Scientist: A lone histidine sits among the loops at the site this nanobody faces, on a protein acetyllysine N-acetyltransferase from Spirochaetaceae.

The target is: MSQNKTLNPDLLKLLKESGNILVVTGAGISTSAGIIDFRSPGGLYSVAVERYNLPYPEAIFDIAYFHKNPAPFFRLSAELLLADIKPTPCHHFLVDLEAKGKIGILVTQNIDMLHEKAGSKHVIECHGSYRTGRCLSCGKRFEYKDFSGPLLKGEIPYCKCGGIIKPDVVFFGESLPESFMSLFYRRPKVDLLLVLGTSLTVQPVSSFALDYAPRIPSILVNRDPTPYDGRFSYVHHGELDDFAQQAWDNVLR

The starting binder is: QVQLVESGGGMVQPGGSLRLSCAASGFIVRDYPMSWVRRAPGKGPEWVSVISAEVGYISYADSVEGRFTISRDNAKNTLYLQMNSLKPEDTALYYCARNSLDFPGSFEYWGQGTQVTVSS

The two are predicted to dock like this:
């Protein structure tokens, strides 16, 4: 049973007054779109094991296994990408905030591309996505349109050099993208931290966000309590769609 | 109550070797992908190596491949990193980490770290 809670007026004032927001989103922003996590019953791992006879569930995202047998990843990817998943109200709210010039940086843990599908133009995908890919042999970079034909058919996309084009979804055995990791050094100046739909229990994204939380005004919106609630100026426990509607009504009019 | 306790760090000259250990409690190491991660002064965390759950597929960052060896001892519930041919750029605080299953390349638990210093 979801509970609608009225947002703290001071939280809403802070959102309205801020002009250079650091936004961090996690899986919770996409829950209402029907995206299930990897470990839930019926989730990605259980599907992958049953359909592709994997030696263990996580092999589908293991770079060493992928080199030996890339086909299961591409077959499963086609199923995921052909799903007609729509952005949520919270994704649209963030697009509208960006259009008003209020977002300095948007970082997402999600690989679902729903921020981009909603119309966000400047997204740092810290765990990668299918939006780009790279040839494993020659290193050439590709945009989604350059390899999506085979990808959507569950086939292995190939570079002209003969190498496999791997989508930039981060696997076990791969580093996080430099576009995200560079933020630890650049430490961009922002006037508000807005964390949406994550418990901040996953490093290093949590350390990045938590470095800001005590130094600037900060808002955490999550359905459930987190271990880090006490670090934030304002915390709202509730559904992200309800948050987005109230915030839209009060901040964007 | 997941705990990871790293040990085996120290000072060593370039070209030397060290063996890091990570004692795990509160979970079975074999059941999770496990990583070594390092953080040099003034830098963000850098993934070093991972060993997969169960079968134990292994991957290394390019900067350490051929010099470092990750392993685990399931009977002792312990992860290891054998570091050979050490270079000054390997100087860092080394963490044992349990990988997130929902976010590959990210970690749900880290230990306190053990310092490795490579200097002449």
């Amino acid at each position: 049973m979801s509970q609608n809670k009225t947002l703290n007026p001071d939280l809403l004032k802070l959102l309205k007054e801020s002009g250079n927001i650091l936004v961090v989103t996690g899986a919770g922003i996409s829950t209402s779109a029907g995206i299930i996590d990897f470990r839930s019953p019926g989730g990605l791992y259980s599907v992958a094991v049953e359909r592709y006879n994997l030696p263990y569930p996580e092999a589908i995202f293991d770079i060493a296994y992928f080199h030996k047998n890339p086909a299961p990843f591409f077959r499963l990817s086609a199923e995921l990408l052909l799903a007609d998943i729509k952005p949520t109200p919270c994704h649209h709210f963030l697009v509208d905030l960006e259009a008003k010039g209020k977002i300095g940086i948007l970082v997402t843990q999600n690989i679902d591309m729903l921020h981009e599908k909603a119309g966000s133009k400047h997204v740092i995908e810290c765990h990668g996505s299918y939006r780009t890919g790279r040839c494993l042999s020659c290193g050439k970079r590709f945009e989604y349109k350059d390899f999506s034909g085979p990808l959507l058919k569950g086939e292995i996309p190939y570079c002209k050099c003969g190498g496999i084009i791997k989508p930039d979804v981060v696997f076990f055995g791969e580093s996080l993208p430099e576009s995200f990791m560079s933020l630890f050094y650049r430490r961009p100046k922002v006037d508000l931290l807005l964390v949406l739909g994550t418990s901040l229990t996953v490093q290093p994204v949590s350390s990045f966000a938590l470095d800001y939380a005590p130094r600037i005004p900060s808002i955490l919106v999550n359905r459930d309590p987190t271990p880090y609630d006490g670090r934030f100026s304002y915390v709202h426990h509730g559904e992200l769609d309800d948050f987005a509607q109230q915030a839209w009504d009060n901040v964007l009019r | 109550q997941v705990q990871l306790v790293e040990s085996g760090g120290g000072m060593v000259q370039p070209g030397g070797s060290l063996r890091l250990s990570c004692a795990a409690s509160g979970f079975i190491v074999r059941d999770y992908p496990m990583s070594w991660v390092r953080r040099a002064p003034g830098k963000g965390p850098e993934w070093v190596s991972v060993i997969s759950a169960e079968v134990g597929y292994i991957s290394y960052a390019d900067s350490v491949e051929g010099r470092f060896t990750i392993s685990r001892d399931n009977a002792k519930n312990t992860l290891y990193l054998q570091m050979n041919s050490l270079k000054p750029e390997d100087t860092a605080l080394y963490y044992c980490a349990r990988n997130s299953l929902d976010f590959p390349g990210s970690f749900e638990y880290w230990g306190q770290g053990t310092q490795v210093t490579v200097s002449s």

Colleague: Structures and outcomes here are computed rather than measured, with each replacement's effect inferred from a predicted interface. Numbering runs sequentially along each chain, not by an antibody scheme.

Scientist: Binder Val55, in CDR2, rests against target Tyr56. What does Val55→Asp do?

Colleague: Predicted binding is far weaker, and the binder has no reliable placement. A charged carboxylate probably suits that aromatic surface poorly. The starting design remains the current lead.

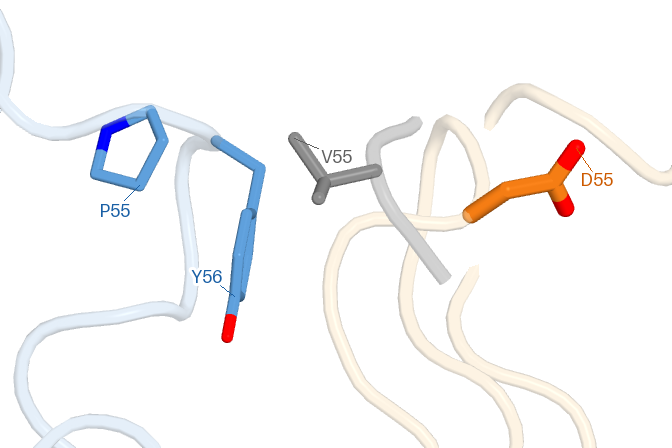
Binder Val55→Asp beside target Pro55 and Tyr56, with the old side chain gray, the new one orange and target residues blue. The close-ups each come from a single predicted structure, whose polar contacts are dashed; some don't hold up in repeat predictions, and the text doesn't count them.

Scientist: What about Ala53→Val with Ser59→Val, both in CDR2? The alanine grazes target Tyr56 and Glu58, and the serine grazes target Ile63, Ala64 and Gly173.

Colleague: The pair weakens predicted binding and is dropped. Val53 meets target Glu58, Val59 meets target Ile63 and Gly173, and binder Gly44 loses its backbone hydrogen bond to target Tyr185. Branched side chains may crowd this surface, but neither can be blamed individually.

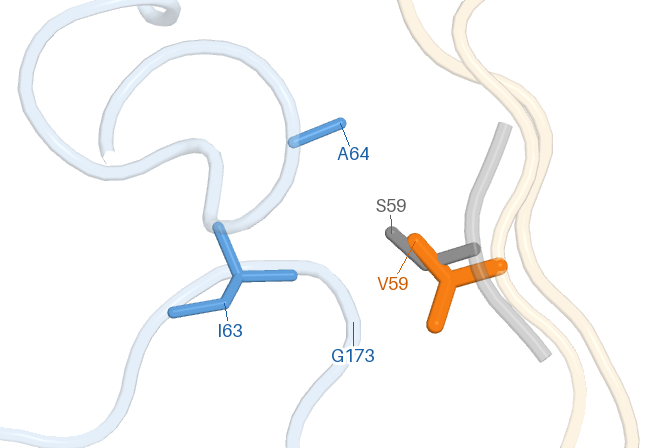
Binder Ser59→Val with target Ile63, Ala64 and Gly173.

Scientist: Binder Ile58, also in CDR2, only brushes target Ala64. How does Ile58→Thr fare?

Colleague: Predicted binding is stronger, making this the current lead. Threonine brushes the same alanine, and the bond from binder Gly44 to target Tyr185 disappears here too. The contacts don't explain the gain.

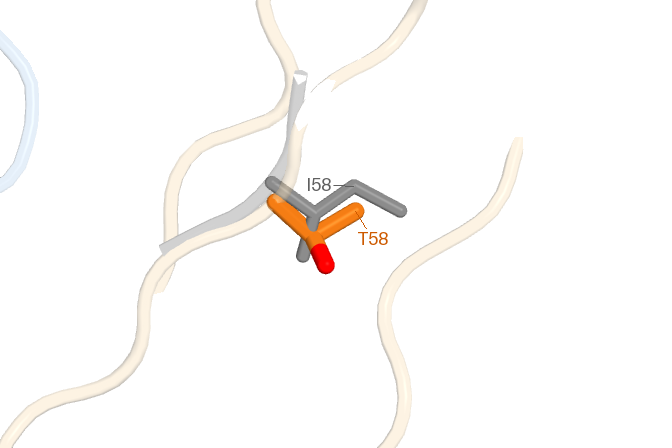
Binder Ile58→Thr, with no target residue near enough to be drawn.

Scientist: In CDR3, Leu101 lies against target Tyr45 and Glu58, and its backbone hydrogen-bonds to that tyrosine. What follows from Leu101→Ile?

Colleague: Weaker predicted binding, so leucine stays. Isoleucine keeps both interactions with the tyrosine but touches target Arg39 instead of Glu58. Branching closer to the backbone may fit this spot less well.

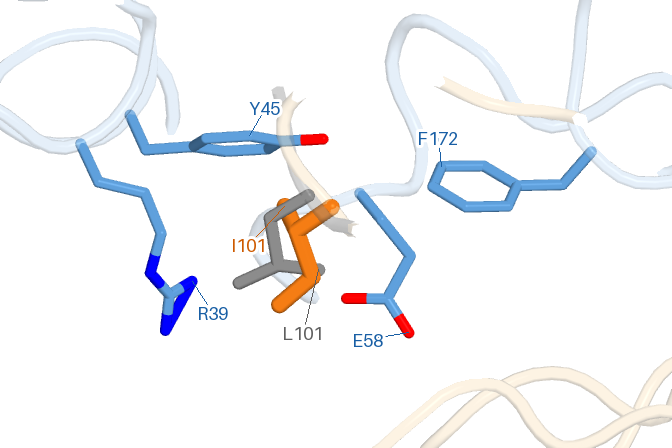
Binder Leu101→Ile among target Arg39, Tyr45, Glu58 and Phe172.

Scientist: Pro33 in CDR1 sits against target Phe172. What happens with Pro33→Ser?

Colleague: Predicted binding weakens sharply, and proline is kept. Serine trades the phenylalanine contact for a hydrogen bond to target Glu58. Binder Ser52 loses its hydrogen bond to target Tyr56, and binder Glu54 loses its contact there. Binder Tyr57 exchanges target Ala64 for Pro55, while binder Phe103 gains target Ala27. Proline's rigid, nonpolar ring probably both suits the phenylalanine and helps position the neighbouring loops.

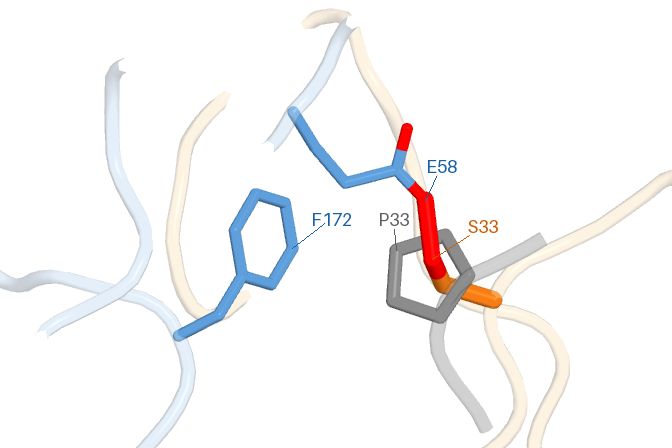
Binder Pro33→Ser with target Glu58 and Phe172.

Scientist: Suppose Tyr32→Phe comes with Asp102→Glu. Tyr32, in CDR1, has no consistent target contact. Asp102, in CDR3, forms a salt bridge with target Arg39 and hydrogen-bonds to the backbone of target Phe38 and Arg39, near the target's negatively charged Asp37.

Colleague: Together they strengthen predicted binding, and both join Thr58 in the current lead. Phe32 has no regular partner either. Glu102 loses the bridge and those hydrogen bonds while remaining near target Asp37. Elsewhere, binder Trp47 gains contact with target Glu174, and binder Ser59 with target Gly173. The binder may settle differently, but this design cannot separate the two effects.

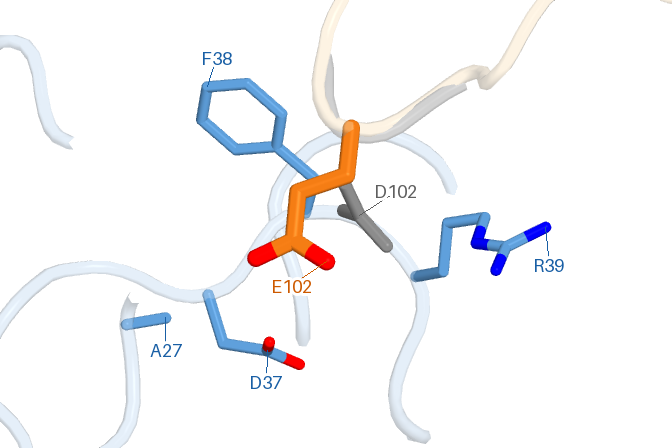
Binder Asp102→Glu near target Ala27, Asp37, Phe38 and Arg39.

Scientist: How about Pro104→Ile with Ser106→Asp in CDR3? The proline nestles against target Phe61, Phe171 and Phe172. The serine hydrogen-bonds to that lone histidine, target His127, and to the backbone of target Gln203.

Colleague: Predicted binding is much weaker, so the current lead stands. No dependable pose emerges from which to read contacts. Losing proline could reshape the loop, and burying aspartate's charge could be costly.

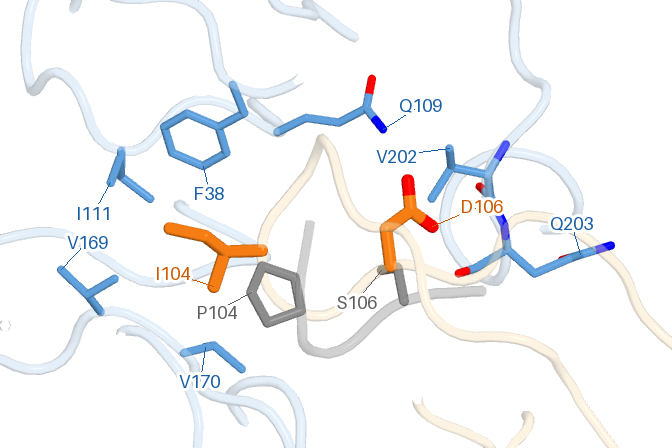
Binder Pro104→Ile and Ser106→Asp laid onto the earlier design's pose, near target Phe38, Gln109, Val170, Val202 and Gln203.

Scientist: In the current lead, binder Ala53 leans on target Tyr56. What does Ala53→Ser give?

Colleague: It gives stronger predicted binding and is carried forward. Serine hydrogen-bonds to target Glu58 through both backbone and side chain. Binder Ser52 loses its hydrogen bond to target Tyr56, and binder Tyr57 and Leu101 lose contact with target Tyr65 and Glu58, respectively. Pairing a small hydroxyl with the carboxylate seems to outweigh those losses.

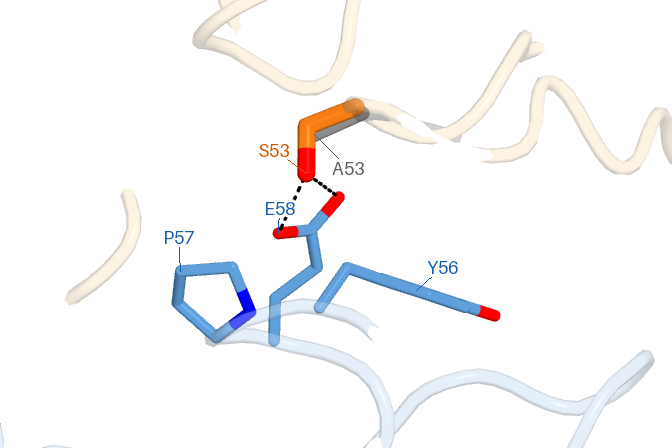
Binder Ala53→Ser beside target Tyr56, Pro57 and Glu58.

Scientist: And Ser106→Gly, at the binder serine that bonds to target His127 and Gln203?

Colleague: Predicted binding is about the same, and the current lead keeps serine. Glycine only skims target His127, Val202 and Gln203, while binder Leu101 picks up target Phe172. The serine's hydrogen bonds appear dispensable, or the new contact compensates.

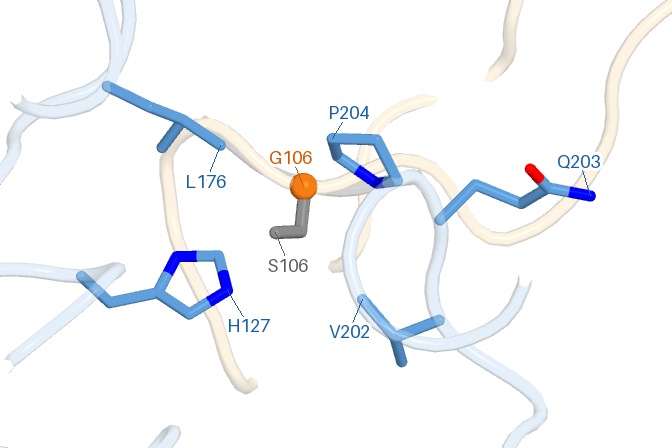
Binder Ser106→Gly among target His127, Leu176, Val202, Gln203 and Pro204.

Scientist: Binder Glu102 now lies along target Arg39 and makes a backbone hydrogen bond to it. What if Glu102→Asp restores the starting residue?

Colleague: Predicted binding hardly moves, so glutamate stays. Aspartate touches the arginine and regains the salt bridge without evident benefit. Either acid seems to serve, which hints that binder Phe32 mattered in the earlier pair, though this comparison also includes binder Ser53.

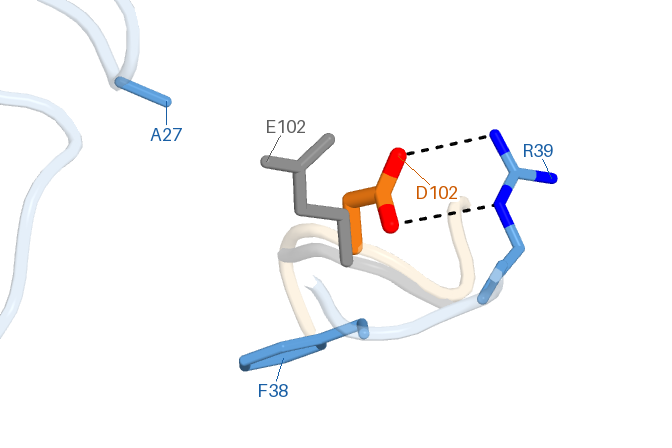
Binder Glu102→Asp with target Ala27, Phe38 and Arg39.

Scientist: Binder Val55 still rests on target Tyr56. How does Val55→Ile compare?

Colleague: It leaves predicted binding essentially unchanged, and valine is retained. Isoleucine keeps the tyrosine contact and also reaches target Pro55. Given the aspartate result, nonpolar character probably matters more here than extra reach.

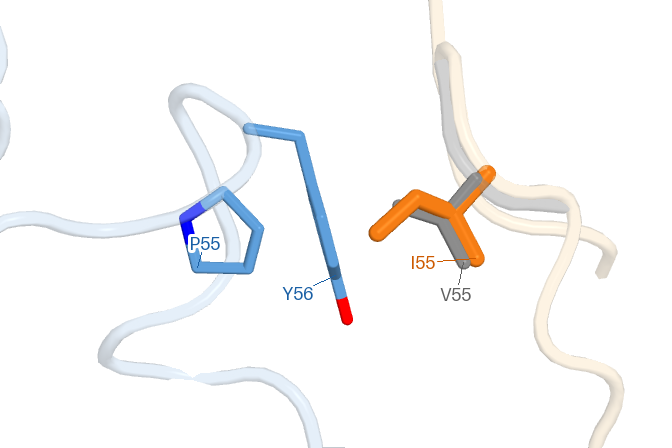
Binder Val55→Ile beside target Pro55 and Tyr56.

Scientist: Consider Phe103→Ala with Pro104→Leu in CDR3. The phenylalanine contacts target Gln109, His127 and Val202. The proline touches target Phe171 and Phe172, with a backbone hydrogen bond to target His127.

Colleague: Predicted binding is weaker, and neither replacement is kept. Ala103 scarcely reaches target His127 and Val202. Leu104 contacts target Phe61 and Phe172 but lacks the backbone bond. Binder Leu101 gains target Phe172, and binder Ser106 gains target Val202. Those additions apparently cannot offset the missing aromatic ring, the loss of proline, or both.

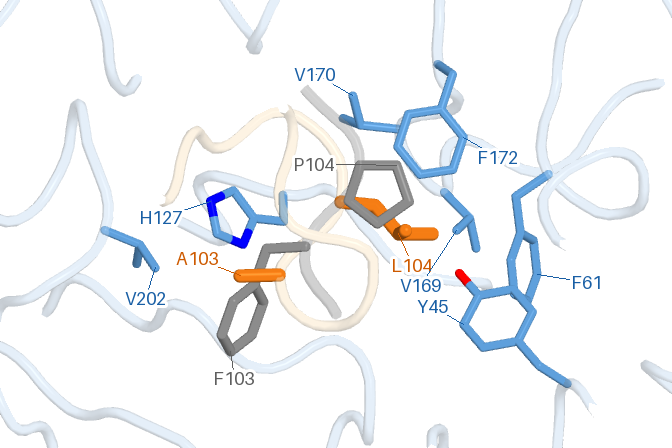
Binder Phe103→Ala and Pro104→Leu near target Tyr45, Phe61, His127, Phe172 and Val202.

Scientist: Ser100, also in CDR3, sits against target Val202. What comes of Ser100→Met?

Colleague: Far weaker predicted binding, which leaves the current lead in place. Methionine loses the valine contact and only grazes target Phe172. There is probably too little room for a long side chain, even a nonpolar one.

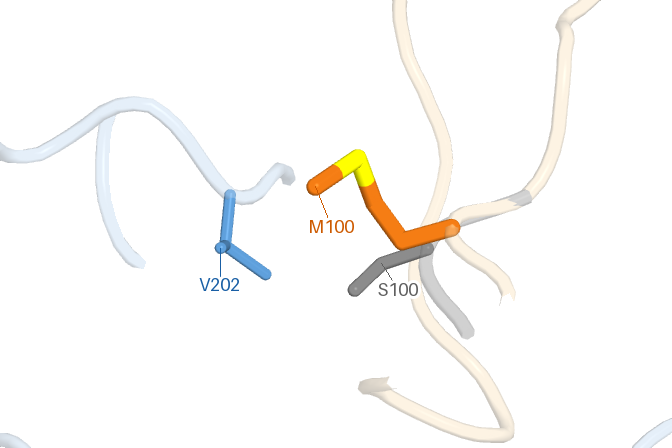
Binder Ser100→Met beside target Val202.

Scientist: Binder Ser53 hydrogen-bonds to target Glu58. What is the effect of Ser53→Ile?

Colleague: Predicted binding weakens greatly, so serine remains. The binder cannot be placed with confidence. Isoleucine likely pushes nonpolar bulk toward the carboxylate while removing the hydroxyl, which also fits the earlier design with valine here.

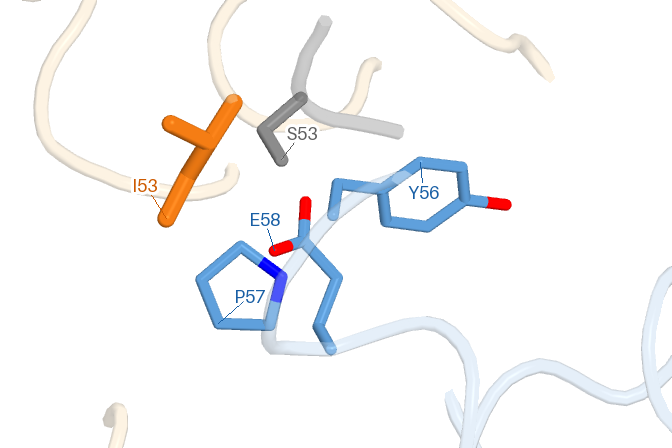
Binder Ser53→Ile with target Tyr56, Pro57 and Glu58.

Scientist: What about Ser59→Ile with Pro104→Met? Binder Ser59 touches target Gly173, while binder Pro104 meets target Phe171 and Phe172 and bonds through its backbone to target His127.

Colleague: This design has much weaker predicted binding and is set aside. Both positions keep their contacts, with Ile59 adding target Ile63 and Ala64, and Met104 adding target Phe61. However, binder Trp47 loses target Glu174, and binder Tyr57 loses target Lys68. Bulk at either position may displace other parts of the interface.

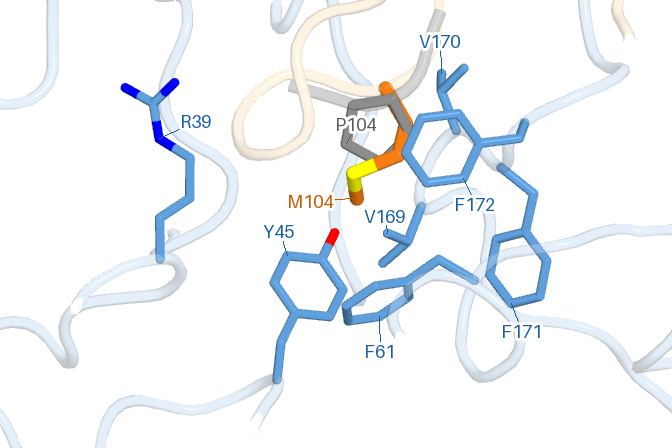
Binder Pro104→Met near target Arg39, Tyr45, Phe61, Phe171 and Phe172.

Scientist: Which design is best overall?

Colleague: The one carrying Tyr32→Phe, Ala53→Ser, Ile58→Thr and Asp102→Glu. Its predicted binding is far stronger than the starting design's, and its interface is modelled with confidence.

Its sequence is: QVQLVESGGGMVQPGGSLRLSCAASGFIVRDFPMSWVRRAPGKGPEWVSVISSEVGYTSYADSVEGRFTISRDNAKNTLYLQMNSLKPEDTALYYCARNSLEFPGSFEYWGQGTQVTVSS

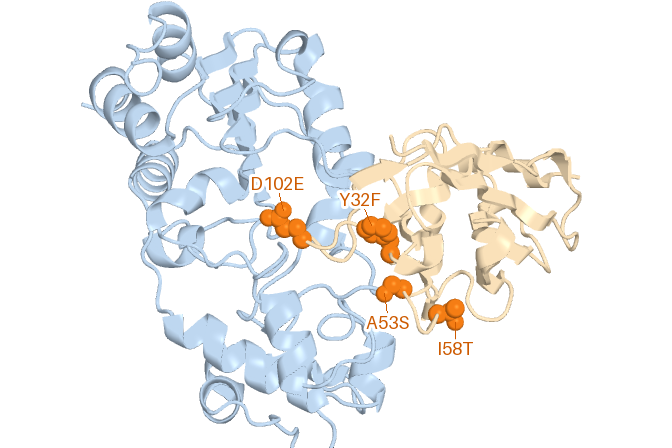
The whole final complex, with the target pale blue, the binder pale orange and side chains that differ from the start as orange spheres.

Scientist: So what does this target want from a binder?

Colleague: The predictions favor a CDR3 fitted closely around target His127, with a small residue at binder position 100, leucine over isoleucine at 101, and either acid at 102 beside target Arg39. They favor keeping binder Phe103 against the histidine and Pro104 against target Phe171 and Phe172, though neither is tested alone. Serine or glycine serves at binder position 106. Binder Phe107 and the framework's Pro45, Trp47 and Trp110 add contacts whose importance is untested.

In the other binder loops, the predictions favor Pro33 against target Phe172, a small hydrogen-bond donor at 53 for target Glu58, and valine or isoleucine at 55 for target Tyr56. Binder Thr58, and possibly Phe32, help for reasons the contacts don't reveal. The predictions disfavor aspartate at binder position 55, bulk at 53 or 100 and, less certainly, larger side chains at 59 or 104. Extra contacts alone do not ensure stronger predicted binding.